# A minibinder against a bacterial coil-containing protein

The target is a coil-containing protein from bacteria: MTTALEKVRRLEKYLTVDQPTTNPVFDLALDKLLTHEKKRLQSSKERLTNQLREFEQQYHLSSQSFYPMYERGEMGDDLDYIEWASTMEMITNIEKRLALLEE

The starting binder is: PSEQDRETQRLLDESIREYNQNVARLAELLRRLAAGEVTEELLDAIGETQFRIRELAITIRFLQAALAKSAAAAQ

Predicted complex (target, then binder):
């Protein structure tokens, strides 16, 4: 469905024909892209972490304590709890993406 | 269906609508990029729109799961 992944795979093959070589234009462009994405992810993580802090203060419960109770159905069905849990997953997904960009 | 289920369904419907709006906005931003506009503002808008789409996909999945769980409990 996405052509971006296919384009990246083609670029990988292009850059490694015969032996790996540096290409200053591609290197600069890729550095700029990765840095920009990393900055956006870090900003989003900060915003979402603040949302978790607000829930923790409102309910006097850490997110680490909240999530197992939510999964077991012990928290009830309040829409706040759905938002709290989904926010935690958003942060987890951001952390996975950041780990990939930092290697 | 309970009042909680009706409110969850309303939020799901709104989240799907916002998801579709952001998909349409992303398509427009990508057309500008394809036309040669390569600015920090456009790249930021594309990134913000893509991120919102991903947030909404997670929200939609959680709302759908909550409705499915409620439906299973009612059988």
């Amino acid at each position: 469905m996405t052509t971006a992944l296919e384009k990246v795979r083609r670029l990988e093959k292009y850059l490694t024909v015969d032996q790996p070589t540096t290409n200053p234009v591609f290197d600069l462009a890729l550095d700029k892209l990765l840095t920009h994405e990393k900055k956006r992810l870090q900003s989003s993580k900060e915003r979402l972490t603040n949302q978790l802090r607000e829930f923790e203060q409102q309910y006097h419960l850490s997110s680490q304590s909240f999530y197992p109770m939510y999964e077991r159905g012990e928290m009830g069905d309040d829409l706040d709890y759905i938002e709290w849990a989904s926010t935690m997953e958003m942060i987890t997904n951001i952390e996975k993406r950041l780990a990939l960009l930092e290697e | 269906p309970s009042e909680q289920d009706r409110e969850t369904q309303r939020l799901l419907d709104e989240s799907i609508r916002e998801y579709n709006q952001n998909v349409a906005r992303l398509a427009e931003l990508l057309r500008r990029l394809a036309a040669g506009e390569v600015t920090e503002e456009l790249l930021d808008a594309i990134g913000e729109t893509q991120f919102r789409i991903r947030e909404l996909a997670i929200t939609i999945r959680f709302l759908q799961a909550a409705l499915a769980k409620s439906a299973a409990a009612a059988q």

All structures here are computed, so every effect on binding is a prediction rather than a measurement.

## The binding face of the second helix

Carrying Ala66Val, the binder is predicted to bind less readily. Ala66, on its second helix, rests against target Ile82, whereas the valine variant has no reliable modelled placement on the target. A branched side chain may be too bulky here, and alanine stays.

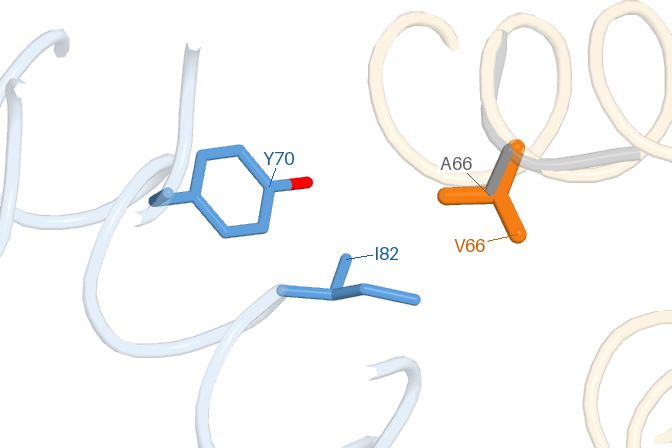
Ala66Val laid onto the parent's pose near target Tyr70 and Ile82, with the old side chain gray, the new one orange and target residues blue. Throughout, dashed lines are the polar contacts of just the one model drawn; only those that persist from model to model count as bonds in the text.

In the event of Phe62Val, affinity will probably decrease. The binder's phenylalanine covers target Ala85, Ser86 and Glu89, and with valine the complex again has no dependable arrangement. Valine is presumably too short to span this helical surface, so Phe62 remains.

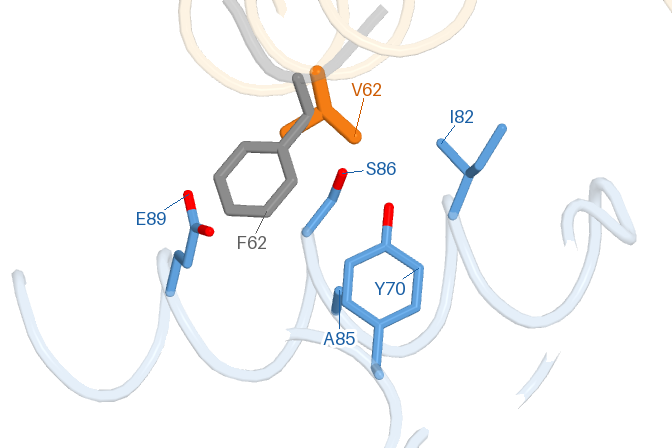
Phe62Val beside target Ala85, Ser86 and Glu89.

With Gly47Trp and Glu48Gln together, the modelled association seems to hold. Both original residues only graze target Arg40. The tryptophan lies against target Glu37, Arg40 and Leu41 and hydrogen-bonds to Glu37, while the glutamine finds no lasting partner. Binder Asp44 loses its hydrogen bond to target His36, which may offset the added contact. Neither mutation is kept.

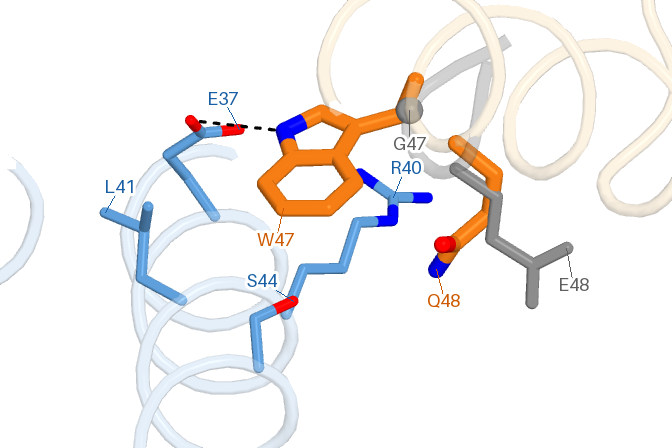
Gly47Trp and Glu48Gln near target Glu37, Arg40 and Leu41.

## Around the target's acidic loop

On trying Lys69Arg, predicted binding rises sharply. The lysine merely brushes target Glu71 and Gly73, but arginine hydrogen-bonds to target Tyr70 and forms a salt bridge with Asp77 in the target's loop. Packing against Asp77 also passes from binder Gln4 to Ala66. Arginine's broad guanidinium group donates hydrogen bonds in several directions, which probably lets it join partners that lysine misses. This variant becomes the parent.

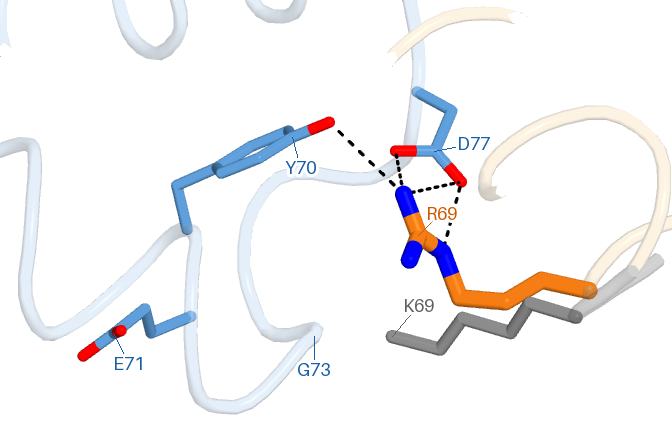
Lys69Arg among target Tyr70, Glu71, Gly73 and Asp77.

Relative to the parent, Phe62His greatly weakens the computed association. Histidine still lies on target Ala85 and Ser86, and it hydrogen-bonds to Glu89 where phenylalanine packed against it. These contacts hardly explain so large a loss, though a smaller, polar ring may cover the surface less well and cost more to withdraw from water. Phenylalanine is retained.

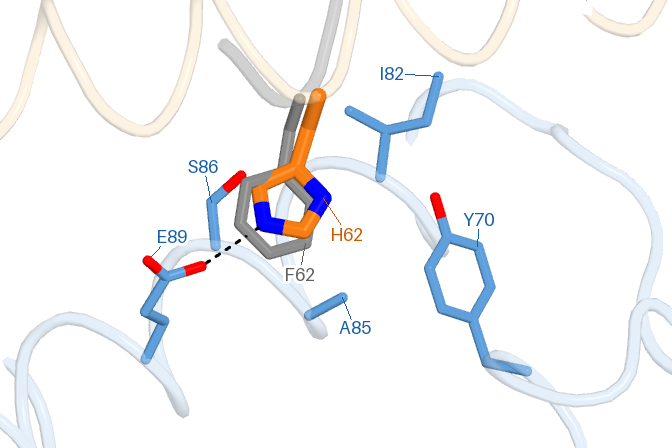
Phe62His facing target Ala85, Ser86 and Glu89.

Built from the same parent, the Ala66Lys variant is predicted to be much the weaker binder. Lysine keeps alanine's contacts with target Asp77 and Ile82, reaches Leu79 and hydrogen-bonds to the Asp77 backbone. However, binder Gln4 loses its own bond to that backbone, binder Leu63 leaves target Ile82, and binder Arg69 loses its bond to target Tyr70. Taken with the valine result, this suggests that a larger residue disturbs the close fit, and Ala66 stays.

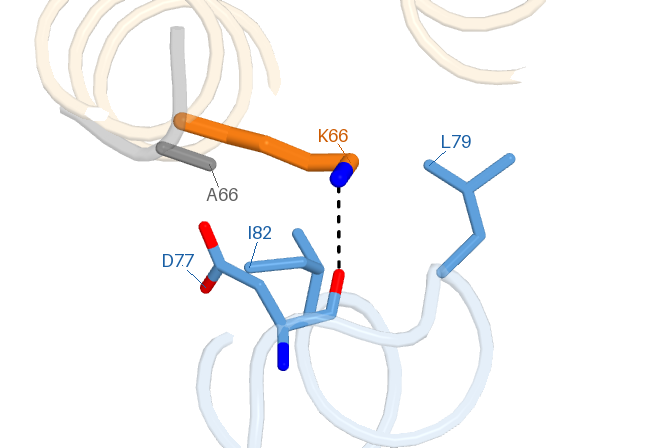
Ala66Lys beside target Asp77, Leu79 and Ile82.

Given Gln4Tyr on its first helix, the binder is expected to bind about as before. The ring trades glutamine's hydrogen bond to the target Asp77 backbone for packing against Asp77, Asp78 and Ile82. Binder Asp44 gains a salt bridge to target Arg40, but target Asp77 loses its salt bridge to binder Arg69 and its contact with Ala66. Gains and losses appear to cancel, and the parent stands.

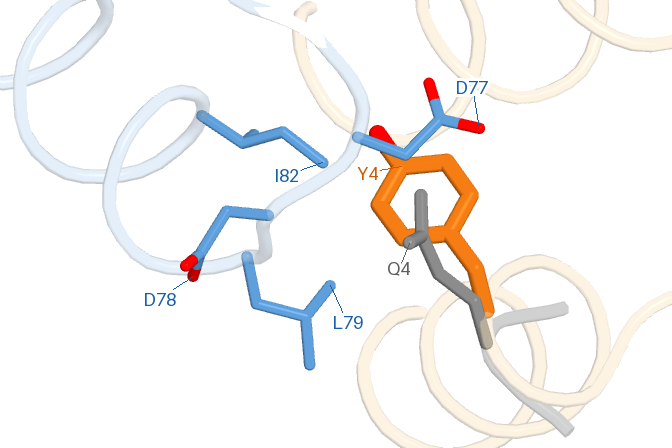
Gln4Tyr near target Asp77, Asp78 and Ile82.

With Gln4Lys instead, affinity will probably stay put. A salt bridge to target Asp78 replaces the backbone hydrogen bond to Asp77. Binder position 4 seems able to meet this loop in several comparable ways, and glutamine is kept.

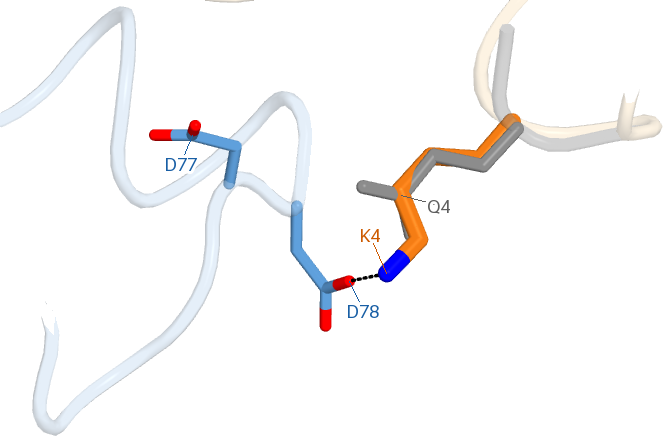
Gln4Lys next to target Asp77 and Asp78.

## Along the target's helices

With Thr59Leu, the modelled association seems to improve. Both residues make only glancing contact with target Ser86 and Met90, so the contacts do not explain the gain. Leucine favors a helix more than threonine does and may steady the binder, or it may better suit the nonpolar surroundings of the methionine. The mutation is carried forward.

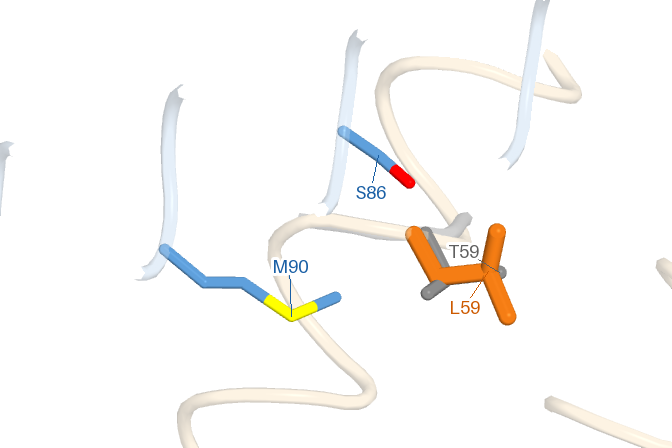
Thr59Leu opposite target Ser86 and Met90.

When Asp44Tyr is tried, computed binding holds steady. The aspartate's hydrogen bond to target His36 disappears, and tyrosine makes no persistent contact in return. That bond therefore seems to contribute little, although the parent keeps Asp44.

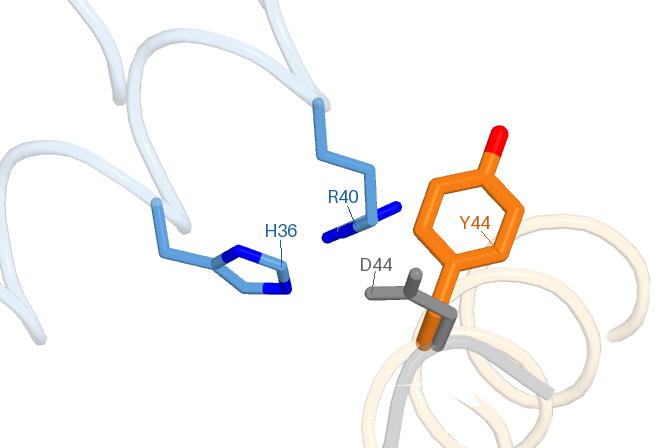
Asp44Tyr near target His36 and Arg40.

Relative to the parent, Arg54Trp leaves the predicted association essentially unaltered. The binder's arginine sits near the like charge of target Arg97, while tryptophan spreads over target Met90, Asn93, Ile94 and Arg97. Removing a repulsion and adding packing both look helpful, so the contacts leave the lack of gain unexplained. Tryptophan is not adopted.

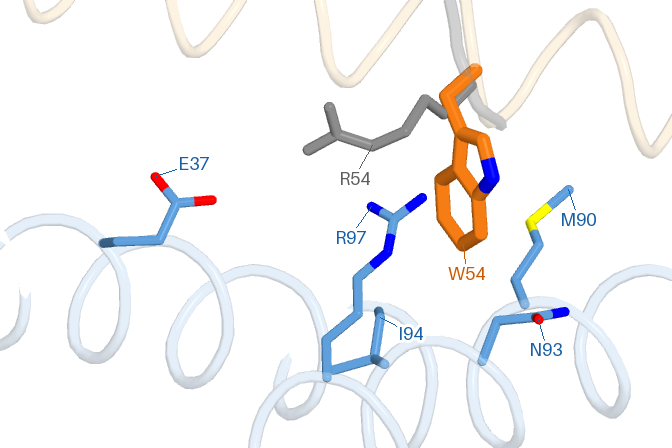
Arg54Trp beside target Met90, Asn93, Ile94 and Arg97.

The Arg54Asp variant, from the same parent, is modelled as neither stronger nor weaker. Reversing the charge creates a salt bridge with target Arg97, and the backbone of binder Gly47 gains a hydrogen bond to target Arg40. Since positive, aromatic and negative residues fare alike, position 54 probably bears little of the load. Arginine remains.

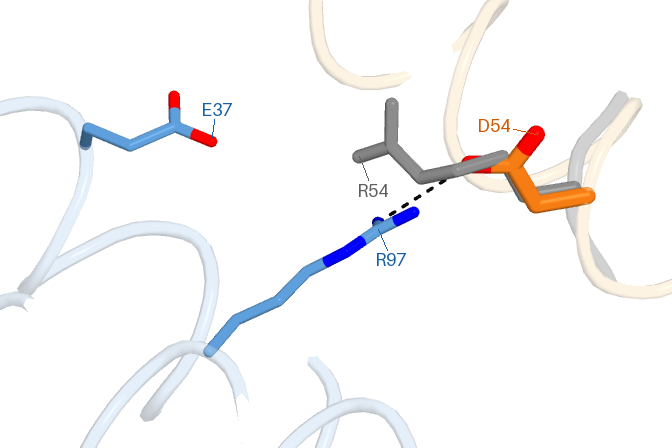
Arg54Asp with target Glu37 and Arg97.

Bearing Leu11Lys on its first helix, the binder is predicted to bind more readily. In the parent, leucine lies against target Leu79 and Glu83. Lysine preserves the Leu79 contact and forms a salt bridge with Glu83. Its hydrocarbon stem and charged tip plausibly match this mixed patch better than a wholly nonpolar side chain does. This variant is the new parent.

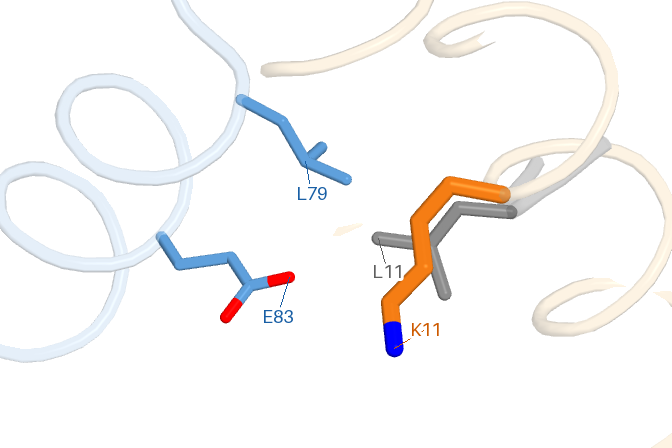
Leu11Lys beside target Leu79 and Glu83.

In the event of Phe51His, affinity is expected to stay level. Phenylalanine touches target Ser44 and Ile94, whereas histidine shifts to target Arg40 and Leu41, and binder Arg54 settles against target Arg97. One set of contacts apparently substitutes for the other, and the parent is unchanged.

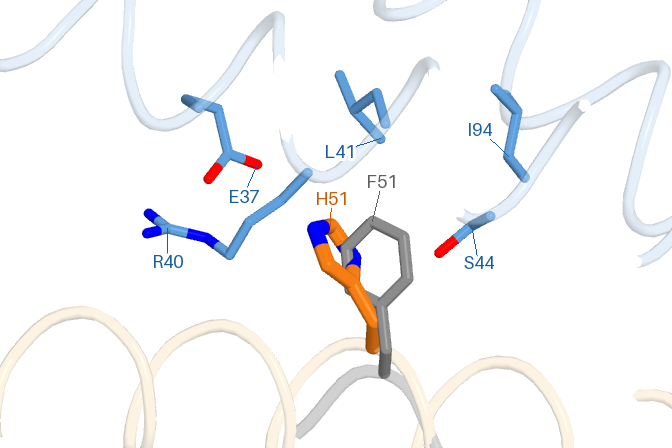
Phe51His among target Arg40, Leu41, Ser44 and Ile94.

## The center and rims of the interface

With Leu43Arg and Leu59Ala together, the computed association seems to hold. Leu43 only skims target Arg40, while arginine lies against target His36 and hydrogen-bonds to it. Ala59 stays marginally in touch with target Ser86 and Met90 but no longer reaches Glu83, which also loses its salt bridge to binder Lys11. A gain at one site may mask a loss at the other, but the pair cannot show this. The variant is set aside.

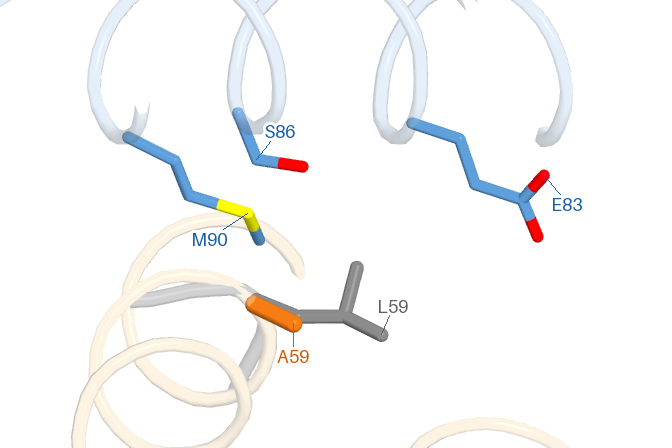
Leu59Ala near target Glu83, Ser86 and Met90.

On trying Arg61Glu with Arg69Met, predicted binding drops. Binder position 61 gives up its salt bridge to target Glu89, position 69 gives up its bonds to target Tyr70 and Asp77, and neither replacement finds a stable partner. Binder Ala66 also parts from Asp77. Removing positive charge opposite an acidic surface is the likely cause, though each mutation's share is unknown. Both arginines stay.

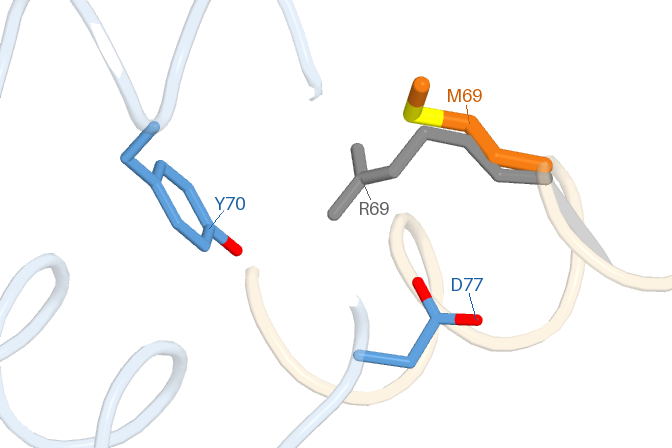
Arg69Met beside target Tyr70 and Asp77.

Compared with the parent, Phe62Arg does not appreciably alter the modelled association. Arginine keeps the packing against target Ala85 and Ser86, forms salt bridges with target Glu71 and Glu89, and hydrogen-bonds to target Tyr67. Elsewhere, binder Phe51 reaches target Met90 and the Gly47 backbone bonds to target Arg40, although binder Arg54 moves near that residue's like charge. Arginine's reach and charge may compensate for the phenyl ring in a way that valine and histidine cannot. The parent keeps Phe62.

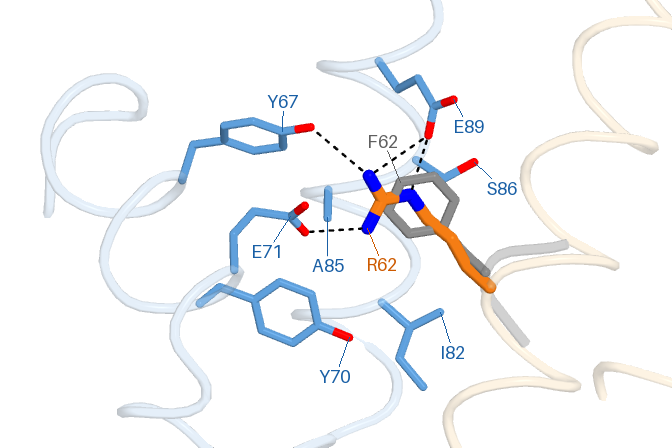
Phe62Arg among target Tyr67, Glu71, Ala85, Ser86 and Glu89.

The variant combining Leu43Arg and Phe51Gln is predicted to be a stronger binder than its parent. Arg43 again replaces a faint contact with target Arg40 by packing and hydrogen bonding at target His36. Gln51 retains phenylalanine's contacts with target Ser44 and Ile94, while binder Arg54 and Glu55 gain packing against target Arg97 and Leu48, respectively. The His36 contact may help, but neither mutation is tested alone, so the credit belongs to the pair. Both are carried forward.

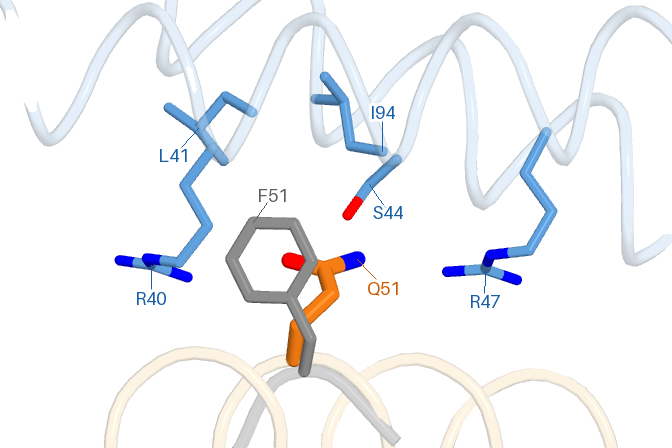
Phe51Gln near target Ser44, Arg47 and Ile94.

Carrying Glu7Gln, the binder is expected to bind as before. Glutamate rests against target Leu79, and glutamine only just reaches it. Neither the charge nor that contact seems important, and Glu7 stays.

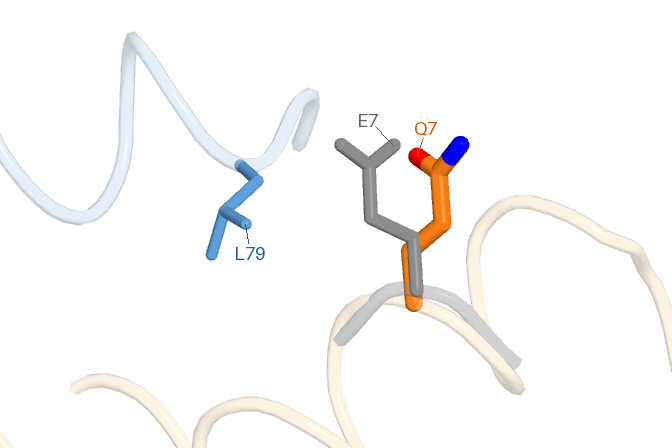
Glu7Gln next to target Leu79.

## The interface as a whole

The best design combines Leu11Lys, Leu43Arg, Phe51Gln, Thr59Leu and Lys69Arg. Its interface is modelled with confidence, and it is predicted to bind far better than the starting binder.

Its sequence is: PSEQDRETQRKLDESIREYNQNVARLAELLRRLAAGEVTEELRDAIGETQQRIRELAILIRFLQAALARSAAAAQ

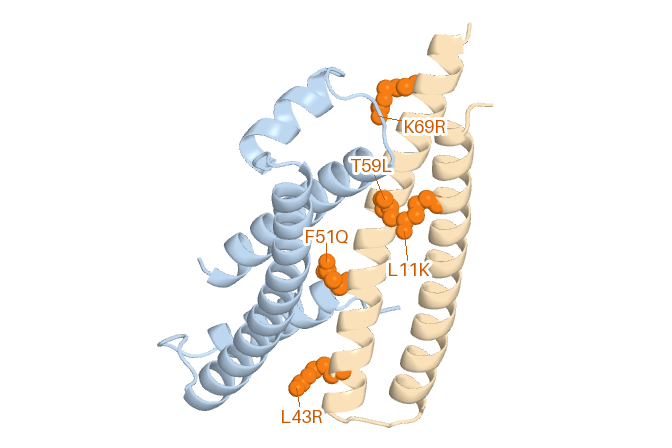
The final complex, with the target pale blue, the binder pale orange and side chains that differ from the start as orange spheres.

The predictions favor a closely packed center on the binder's second helix. Ile58 and Phe62 cover the target helix from Ala85 to Met90, while Leu63 and a small Ala66 meet target Ile82. Position 62 does best with phenylalanine or a long, charge-pairing arginine, and leucine is preferred to threonine at 59.

Around this center, they favor complementary charges. Binder Arg69 at target Tyr70 and Asp77 brings the largest predicted gain, and binder Lys11 at target Leu79 and Glu83 adds to it. Binder Arg61 and Glu55 pair with target Glu89 and Arg47, respectively, though their separate contributions are untested. Toward target His36, the binder benefits from Arg43 in combination with Gln51.

Binder positions 4, 7, 44 and 54 tolerate the replacements tried, with no predicted reward for extra contacts. The changes to avoid are a larger residue at 66, valine or histidine at 62, and the joint loss of the arginines at 61 and 69.